Researcher: The target is a haloacid dehalogenase from Pseudomonas: MKTLILDAFGTLIEKRPRRTNPYTSLADAAGVEMRLPFLTRNEPISVLANELNVGFLAPYLERQIKTEIDSFLLYSDVQRTLLEWRGLGFQIAVCSNLAFEYCSAVRGLLPMVNHFIFSCEIGAAKPDPEIYATTCRVLKCRPRDALFIGDSKRADYDGPRAFGIKARLINRGQGELLAHCFPGNC

The starting nanobody, numbered sequentially, is: EVQLQASGGGLVQAGGSLRLSCAASGRTFEIVRTAWFRQAPGKEREFVTAINLEIDVGSYTDSVKGRFTISRDNAKNTVYLEMNSLKPEDTAVYYCATATEYKDWYEISESEYDYWGQGTQVTVSS

Modelled complex:
Amino acid sequence: MKTLILDAFGTLIEKRPRRTNPYTSLADAAGVEMRLPFLTRNEPISVLANELNVGFLAPYLERQIKTEIDSFLLYSDVQRTLLEWRGLGFQIAVCSNLAFEYCSAVRGLLPMVNHFIFSCEIGAAKPDPEIYATTCRVLKCRPRDALFIGDSKRADYDGPRAFGIKARLINRGQGELLAHCFPGNC
Amino acid sequence: EVQLQASGGGLVQAGGSLRLSCAASGRTFEIVRTAWFRQAPGKEREFVTAINLEIDVGSYTDSVKGRFTISRDNAKNTVYLEMNSLKPEDTAVYYCATATEYKDWYEISESEYDYWGQGTQVTVSS
Repeated sequence: MKTLILDAFGTLIEKRPRRTNPYTSLADAAGVEMRLPFLTRNEPISVLANELNVGFLAPYLERQIKTEIDSFLLYSDVQRTLLEWRGLGFQIAVCSNLAFEYCSAVRGLLPMVNHFIFSCEIGAAKPDPEIYATTCRVLKCRPRDALFIGDSKRADYDGPRAFGIKARLINRGQGELLAHCFPGNC
Repeated sequence: EVQLQASGGGLVQAGGSLRLSCAASGRTFEIVRTAWFRQAPGKEREFVTAINLEIDVGSYTDSVKGRFTISRDNAKNTVYLEMNSLKPEDTAVYYCATATEYKDWYEISESEYDYWGQGTQVTVSS
């Protein structure tokens, strides 16, 4: 069986300029360095804000998250290409560094995807080897039998390759399509 | 685009104070974060402080916490750095820089800052 592991934002979902970052604002307000711990917690931002004694910001941060979610849009080639790949017998997974509130929205946009691996649900984020190990375990595949496609060199290319997963960068800014990244049949 | 004018540097004795200004012009409504970096002679440029302009909150590197305060004046599109209890180790060229978007979930690196002002020299004599 052939397995495709795809990043979400910048690969399947349009990566738009962000003028707000709710989790960065949480870190700034709390006086802590912004780090992966927020992306590895399976809890809403309101719980994290309360733990950090800045719970008063939670309604504002939640509105910012909702505004972002409402703007999510797939790249125009995604639905057609993923359905075609599934018709060819590929198992398709999404592996994304993602905070709690965004998970259901991403799942809702991608009903044709077999599995979702989200950093907040796993407790580890790319490029930590643990998330790649968990991904292969969930997919019941060997690392060498999967192709990782994403737009981040660190998280979607170097990280998977260091774990033994084949990788291909996609550059949406240069007009690349998912079909351009398909091994042996572009 | 955004243009930045840094000012307020000078020579001061140890224990003294200075106030740096970073005045922004152009598409200033797009600015989400303003930071100060410094570069001492023979050293690499380093982060000093930043202000999150959405929520009006400052963050600081450990060596300046309690001595430096970052703030902004929205009417003047200007960010200030109040530097108190200055030490000879604070001697450097200070640069202000702005970001107009967030590109990385993990951290804000120098590459996130799209616009940079000219440096202003701060010299602290012993």

Modeller: All structures and outcomes here are computed predictions, plausible but never checked by measurement.

Researcher: What does N52G+Y102N do?

Modeller: It is predicted to weaken binding greatly, leaving no reliable pose. In the parent, CDR2's Asn52 hydrogen-bonds to target Ser25 and Asp28, while CDR3's Tyr102 lies along the target loop from Arg18 to Asn21. Either loss could be responsible.

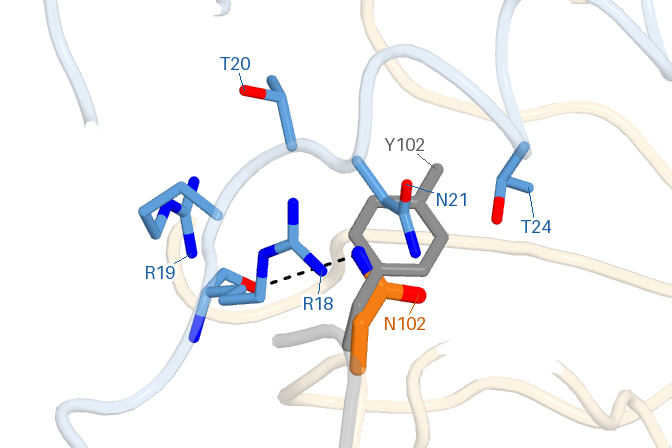
Y102N beside target Arg18 to Asn21 and Thr24, with the old side chain gray, the new orange and target residues blue. Dashes in these pictures mark polar contacts in a single prediction; the text follows the consensus of the predictions, so the two can differ.

Researcher: And R33K, in CDR1?

Modeller: Predicted binding is essentially unchanged, so the parent stays. Lysine keeps arginine's salt bridge to target Asp28. It sits near the target's like-charged Arg35, which may offset new contacts made by binder Ile108 and Glu112.

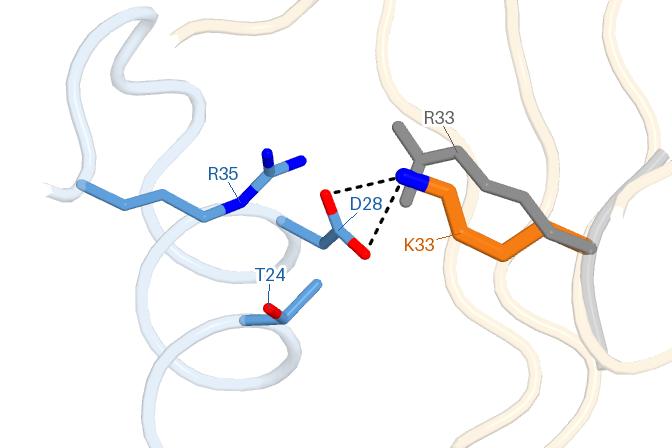
R33K with target Thr24, Asp28 and Arg35.

Researcher: How does S59R+T100V+Y102W fare?

Modeller: It is a better predicted binder and becomes the parent. CDR2's Ser59 only grazed target Asp28, whereas arginine forms salt bridges to Asp28 and Glu33 and hydrogen-bonds to the target's Val32 backbone. In CDR3, Val100 gains a backbone hydrogen bond to target Arg19, and Trp102 preserves tyrosine's contacts. The charge pairing looks helpful, but no edit can take sole credit.

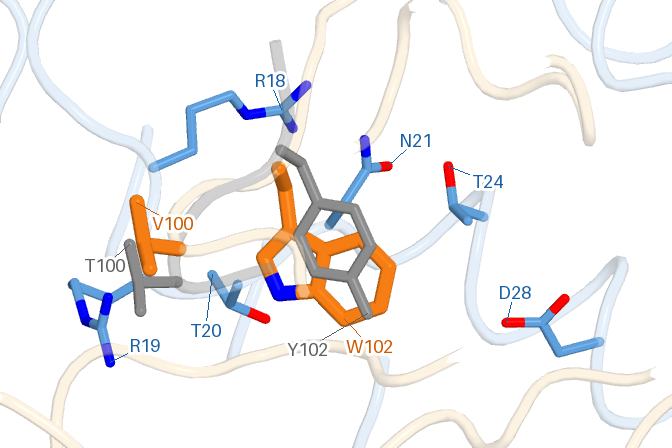
Y102W and T100V with target Arg18 to Asn21, Thr24 and Asp28.

Researcher: What about E107R+I108W, in CDR3?

Modeller: The pair is predicted to strengthen binding, and both carry forward. Neither old residue held a lasting contact. Now Arg107 pairs with target Asp28 and Glu33, and Trp108 rests against Glu33. Reversing a negative charge beside this acidic patch plausibly helps. Binder Glu30 also gains a salt bridge to target Arg19.

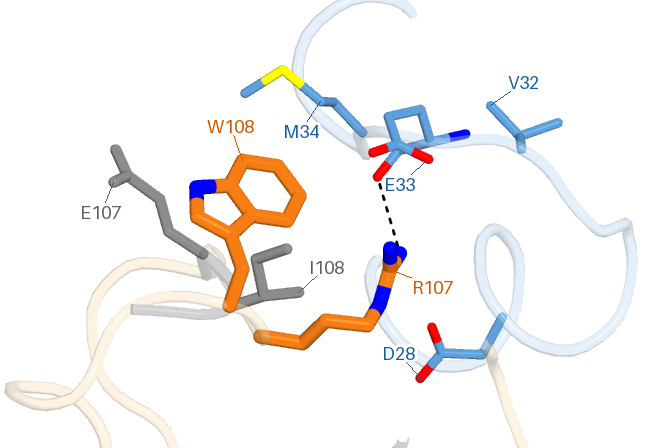
E107R and I108W with target Asp28, Val32, Glu33 and Met34, the old binder overlaid on the new pose.

Researcher: What happens with R59Y+W108N?

Modeller: This mutant is a poorer predicted binder. Neutral Tyr59 still touches target Gly31 but gives up the salt bridges to Asp28 and Glu33. Asn108 trades packing against Glu33 for a hydrogen bond, which apparently cannot compensate.

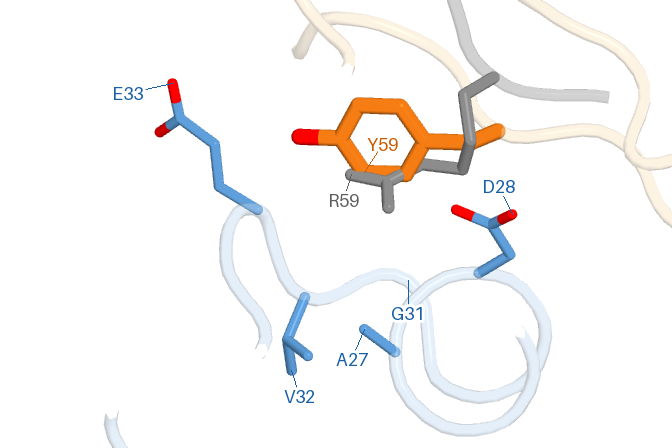
R59Y with target Ala27, Asp28 and Gly31 to Glu33.

Researcher: And E101D, in CDR3?

Modeller: That is predicted to weaken binding. Aspartate keeps the contact with target Pro17 and adds a hydrogen bond to the Arg18 backbone, but binder Arg33 loses its salt bridge to target Asp28. The shorter side chain may pull the nanobody slightly out of position.

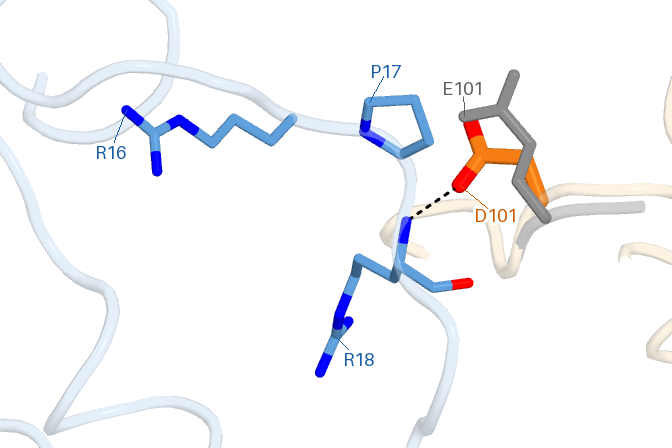
E101D with target Arg16, Pro17 and Arg18.

Researcher: What does K103L do, in the same loop?

Modeller: It makes a much poorer predicted binder. Lysine and leucine both merely brush target Asn21, so local contacts don't explain it. The pose moves, however, separating binder Glu30 from target Arg19 and binder Glu54 from the target's Asn21 backbone.

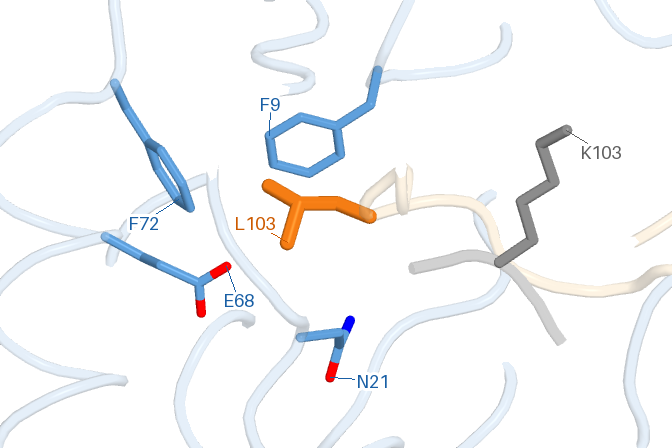
K103L with target Phe9, Asn21, Glu68 and Phe72, the old binder overlaid on the new pose.

Researcher: How about I55T+R59S, in CDR2?

Modeller: Together they are predicted to weaken binding sharply, and no dependable complex emerges. The parent's Ile55 nestles against target Ser25, Ala29 and Tyr60. Threonine offers less nonpolar surface, and Ser59 lacks the charge that paired with the acidic patch. Both losses may contribute.

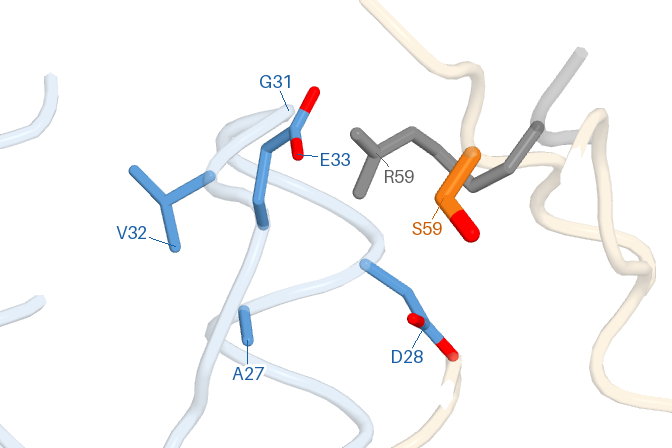
R59S with target Ala27, Asp28 and Gly31 to Glu33.

Researcher: And V57L, also in CDR2?

Modeller: Predicted binding is far weaker. Valine touches target Asp28 and Ala29, but leucine touches only Ala29, and nearby binder Arg59 loses both its packing and its salt bridge with Asp28. The longer side chain probably fits poorly against this helix.

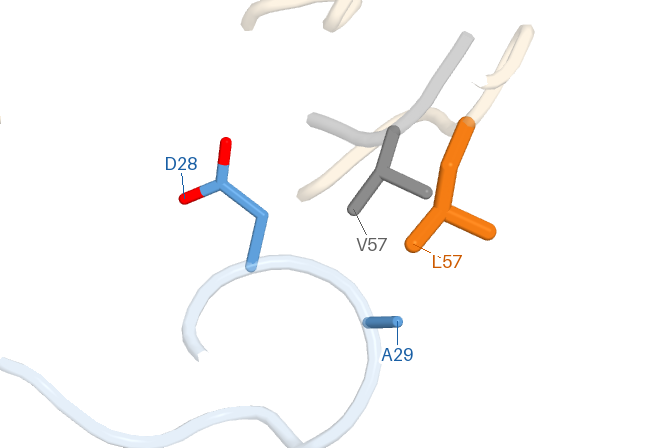
V57L with target Asp28 and Ala29.

Researcher: What comes of W102L?

Modeller: A poorer predicted binder. The backbone hydrogen bond to target Arg18 survives and another forms to Asn21. But tryptophan covered Arg18 through Asn21 and Thr24, while leucine lies against Asn21 alone. This suggests the broad ring matters beyond simply being hydrophobic.

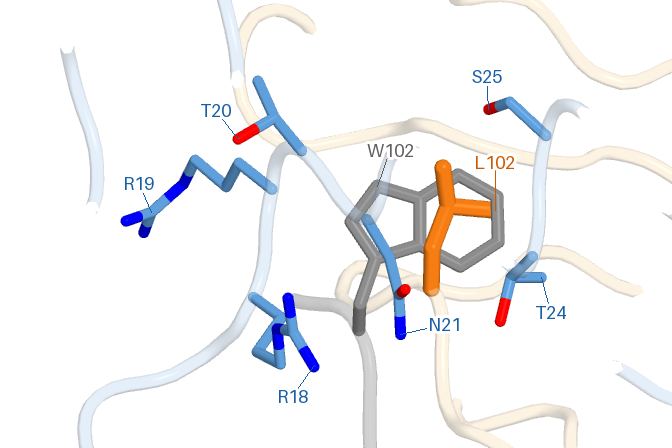
W102L with target Arg18 to Asn21, Thr24 and Ser25.

Researcher: What about E54S+V100E+R107T?

Modeller: The combination is predicted to weaken binding. CDR2's Glu54 hydrogen-bonds to target Thr20, Asn21, Ser25 and Tyr60, whereas serine manages only a backbone bond to Tyr60. Thr107 lets go of the acidic patch. Glu100 retains the backbone bond to target Arg19, so the other edits are likelier causes.

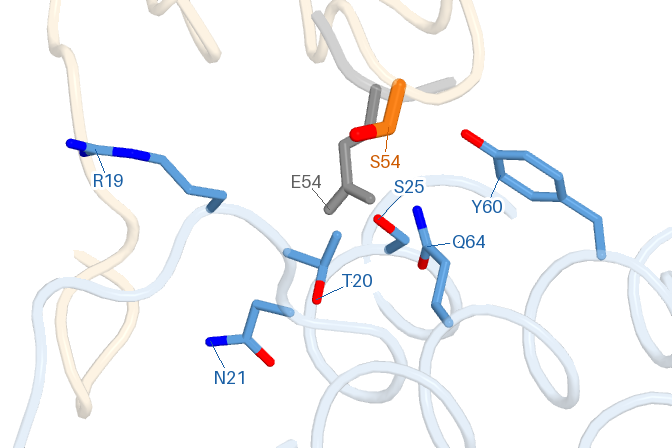
E54S with target Arg19 to Asn21, Ser25, Tyr60 and Gln64.

Researcher: And E101V+W102Q?

Modeller: This is a far poorer predicted binder. Val101 extends its contact from target Pro17 to Arg18, but Gln102 no longer covers Arg18, Arg19 or Thr24. Binder Glu30 and Glu54 lose polar contacts too. That echoes W102L, though the valine may share the blame.

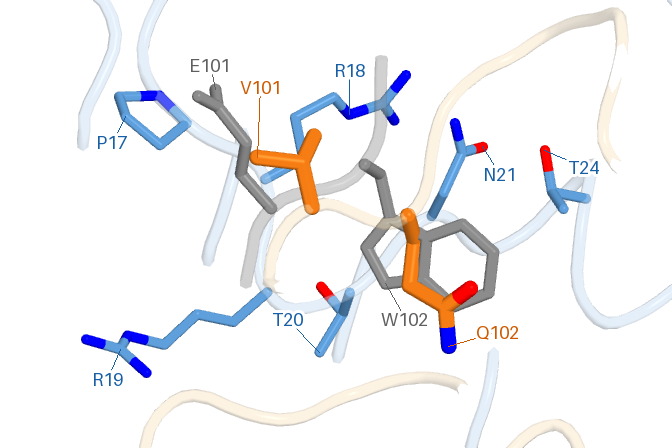
W102Q and E101V with target Pro17 to Asn21 and Thr24.

Researcher: How does W105G, in CDR3, fare?

Modeller: It is predicted to strengthen binding and becomes the parent. The contacts don't show why: neither residue engages the target consistently, and binder Arg59 actually loses its bonds to target Asp28 and Val32. Perhaps glycine lets the loop settle more easily.

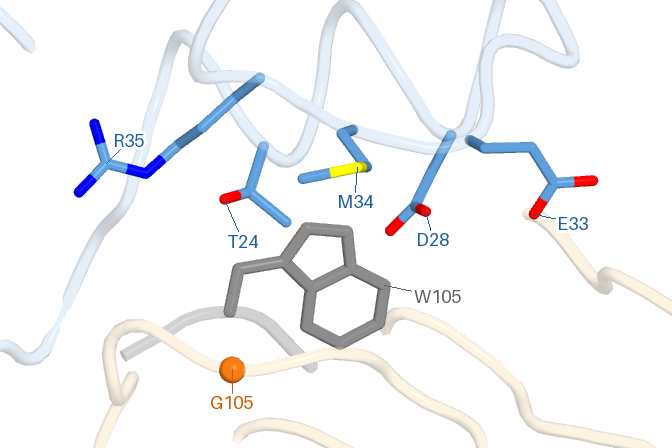
W105G with target Thr24, Asp28 and Glu33 to Arg35.

Researcher: What does E30D+D104G do?

Modeller: It yields a poorer predicted binder. In CDR1, the shorter Asp30 keeps the salt bridge to target Arg19 but no longer lies against it. In CDR3, Gly104 drops faint contacts with target Lys15 and Arg35. Binder Arg107 also loses its salt bridge to target Glu33, and either edit might cause that.

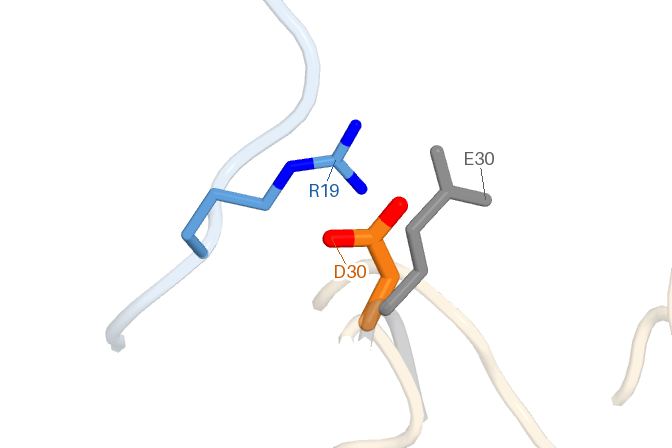
E30D with target Arg19.

Researcher: And D104Y+R107G?

Modeller: These are predicted to weaken binding severely. Tyr104 gains contact with target Lys15, and binder Arg59 recovers its salt bridge to target Asp28, but Gly107 abandons Asp28 and Glu33. Losing that arginine is a plausible cause, although no mutant removes it alone.

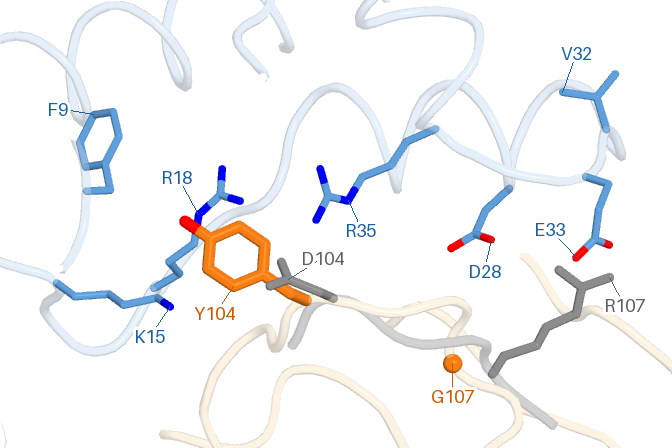
D104Y and R107G with target Phe9, Lys15, Arg18, Asp28, Val32, Glu33 and Arg35.

Researcher: What about N52H+E54L?

Modeller: The mutant is a much poorer predicted binder, with no trustworthy placement on the target. Histidine is bulkier than the asparagine that bonds to target Ser25 and Asp28, and leucine cannot reproduce glutamate's hydrogen bonds to Thr20, Asn21 and Tyr60. CDR2's polar network probably fails.

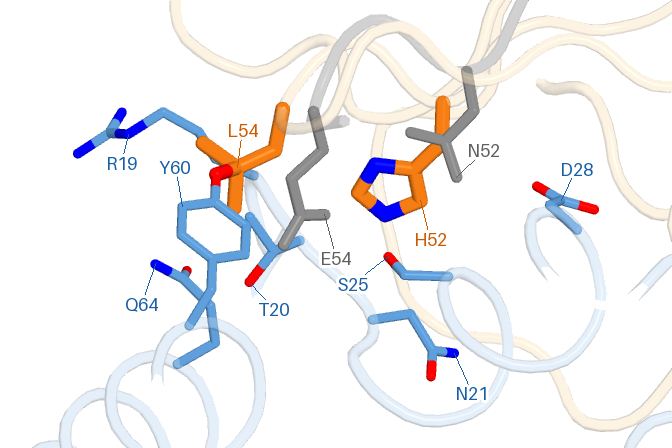
E54L and N52H with target Arg19 to Asn21, Ser25, Asp28, Tyr60 and Gln64.

Researcher: Which design is best overall?

Modeller: The one carrying S59R+T100V+Y102W+W105G+E107R+I108W, a far better predicted binder than the start, with a confidently modelled interface: EVQLQASGGGLVQAGGSLRLSCAASGRTFEIVRTAWFRQAPGKEREFVTAINLEIDVGRYTDSVKGRFTISRDNAKNTVYLEMNSLKPEDTAVYYCATAVEWKDGYRWSESEYDYWGQGTQVTVSS

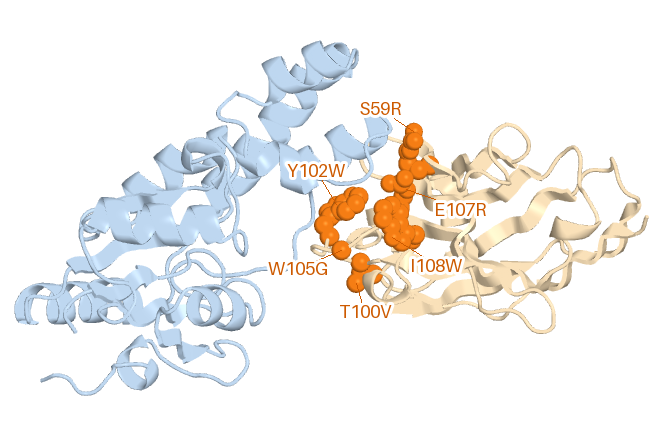
The final complex, with the target pale blue, the binder pale orange and side chains differing from the start as orange spheres.

Researcher: So what does this target want from a binder?

Modeller: Along its Pro17 to Asn21 loop, the predictions favor a broad aromatic ring at binder position 102, supported by backbone hydrogen bonds from 100 and 102, with glutamates at 30 and 101. Around its acidic Asp28 and Glu33, they favor positive charge: arginine at 59 and 107, and arginine or lysine at 33, with Trp108 alongside. In CDR2, they favor Asn52 and Glu54 for hydrogen bonding, and Ile55 and Val57 for a close fit against the target helix. Several of these preferences rest on combined edits, so they are less certain.

The predictions argue against losing the ring at 102, removing those positive charges, shortening Glu101, or putting leucine at 57 or 103. They also prefer glycine to tryptophan at 105, so positions with little direct contact deserve attention too.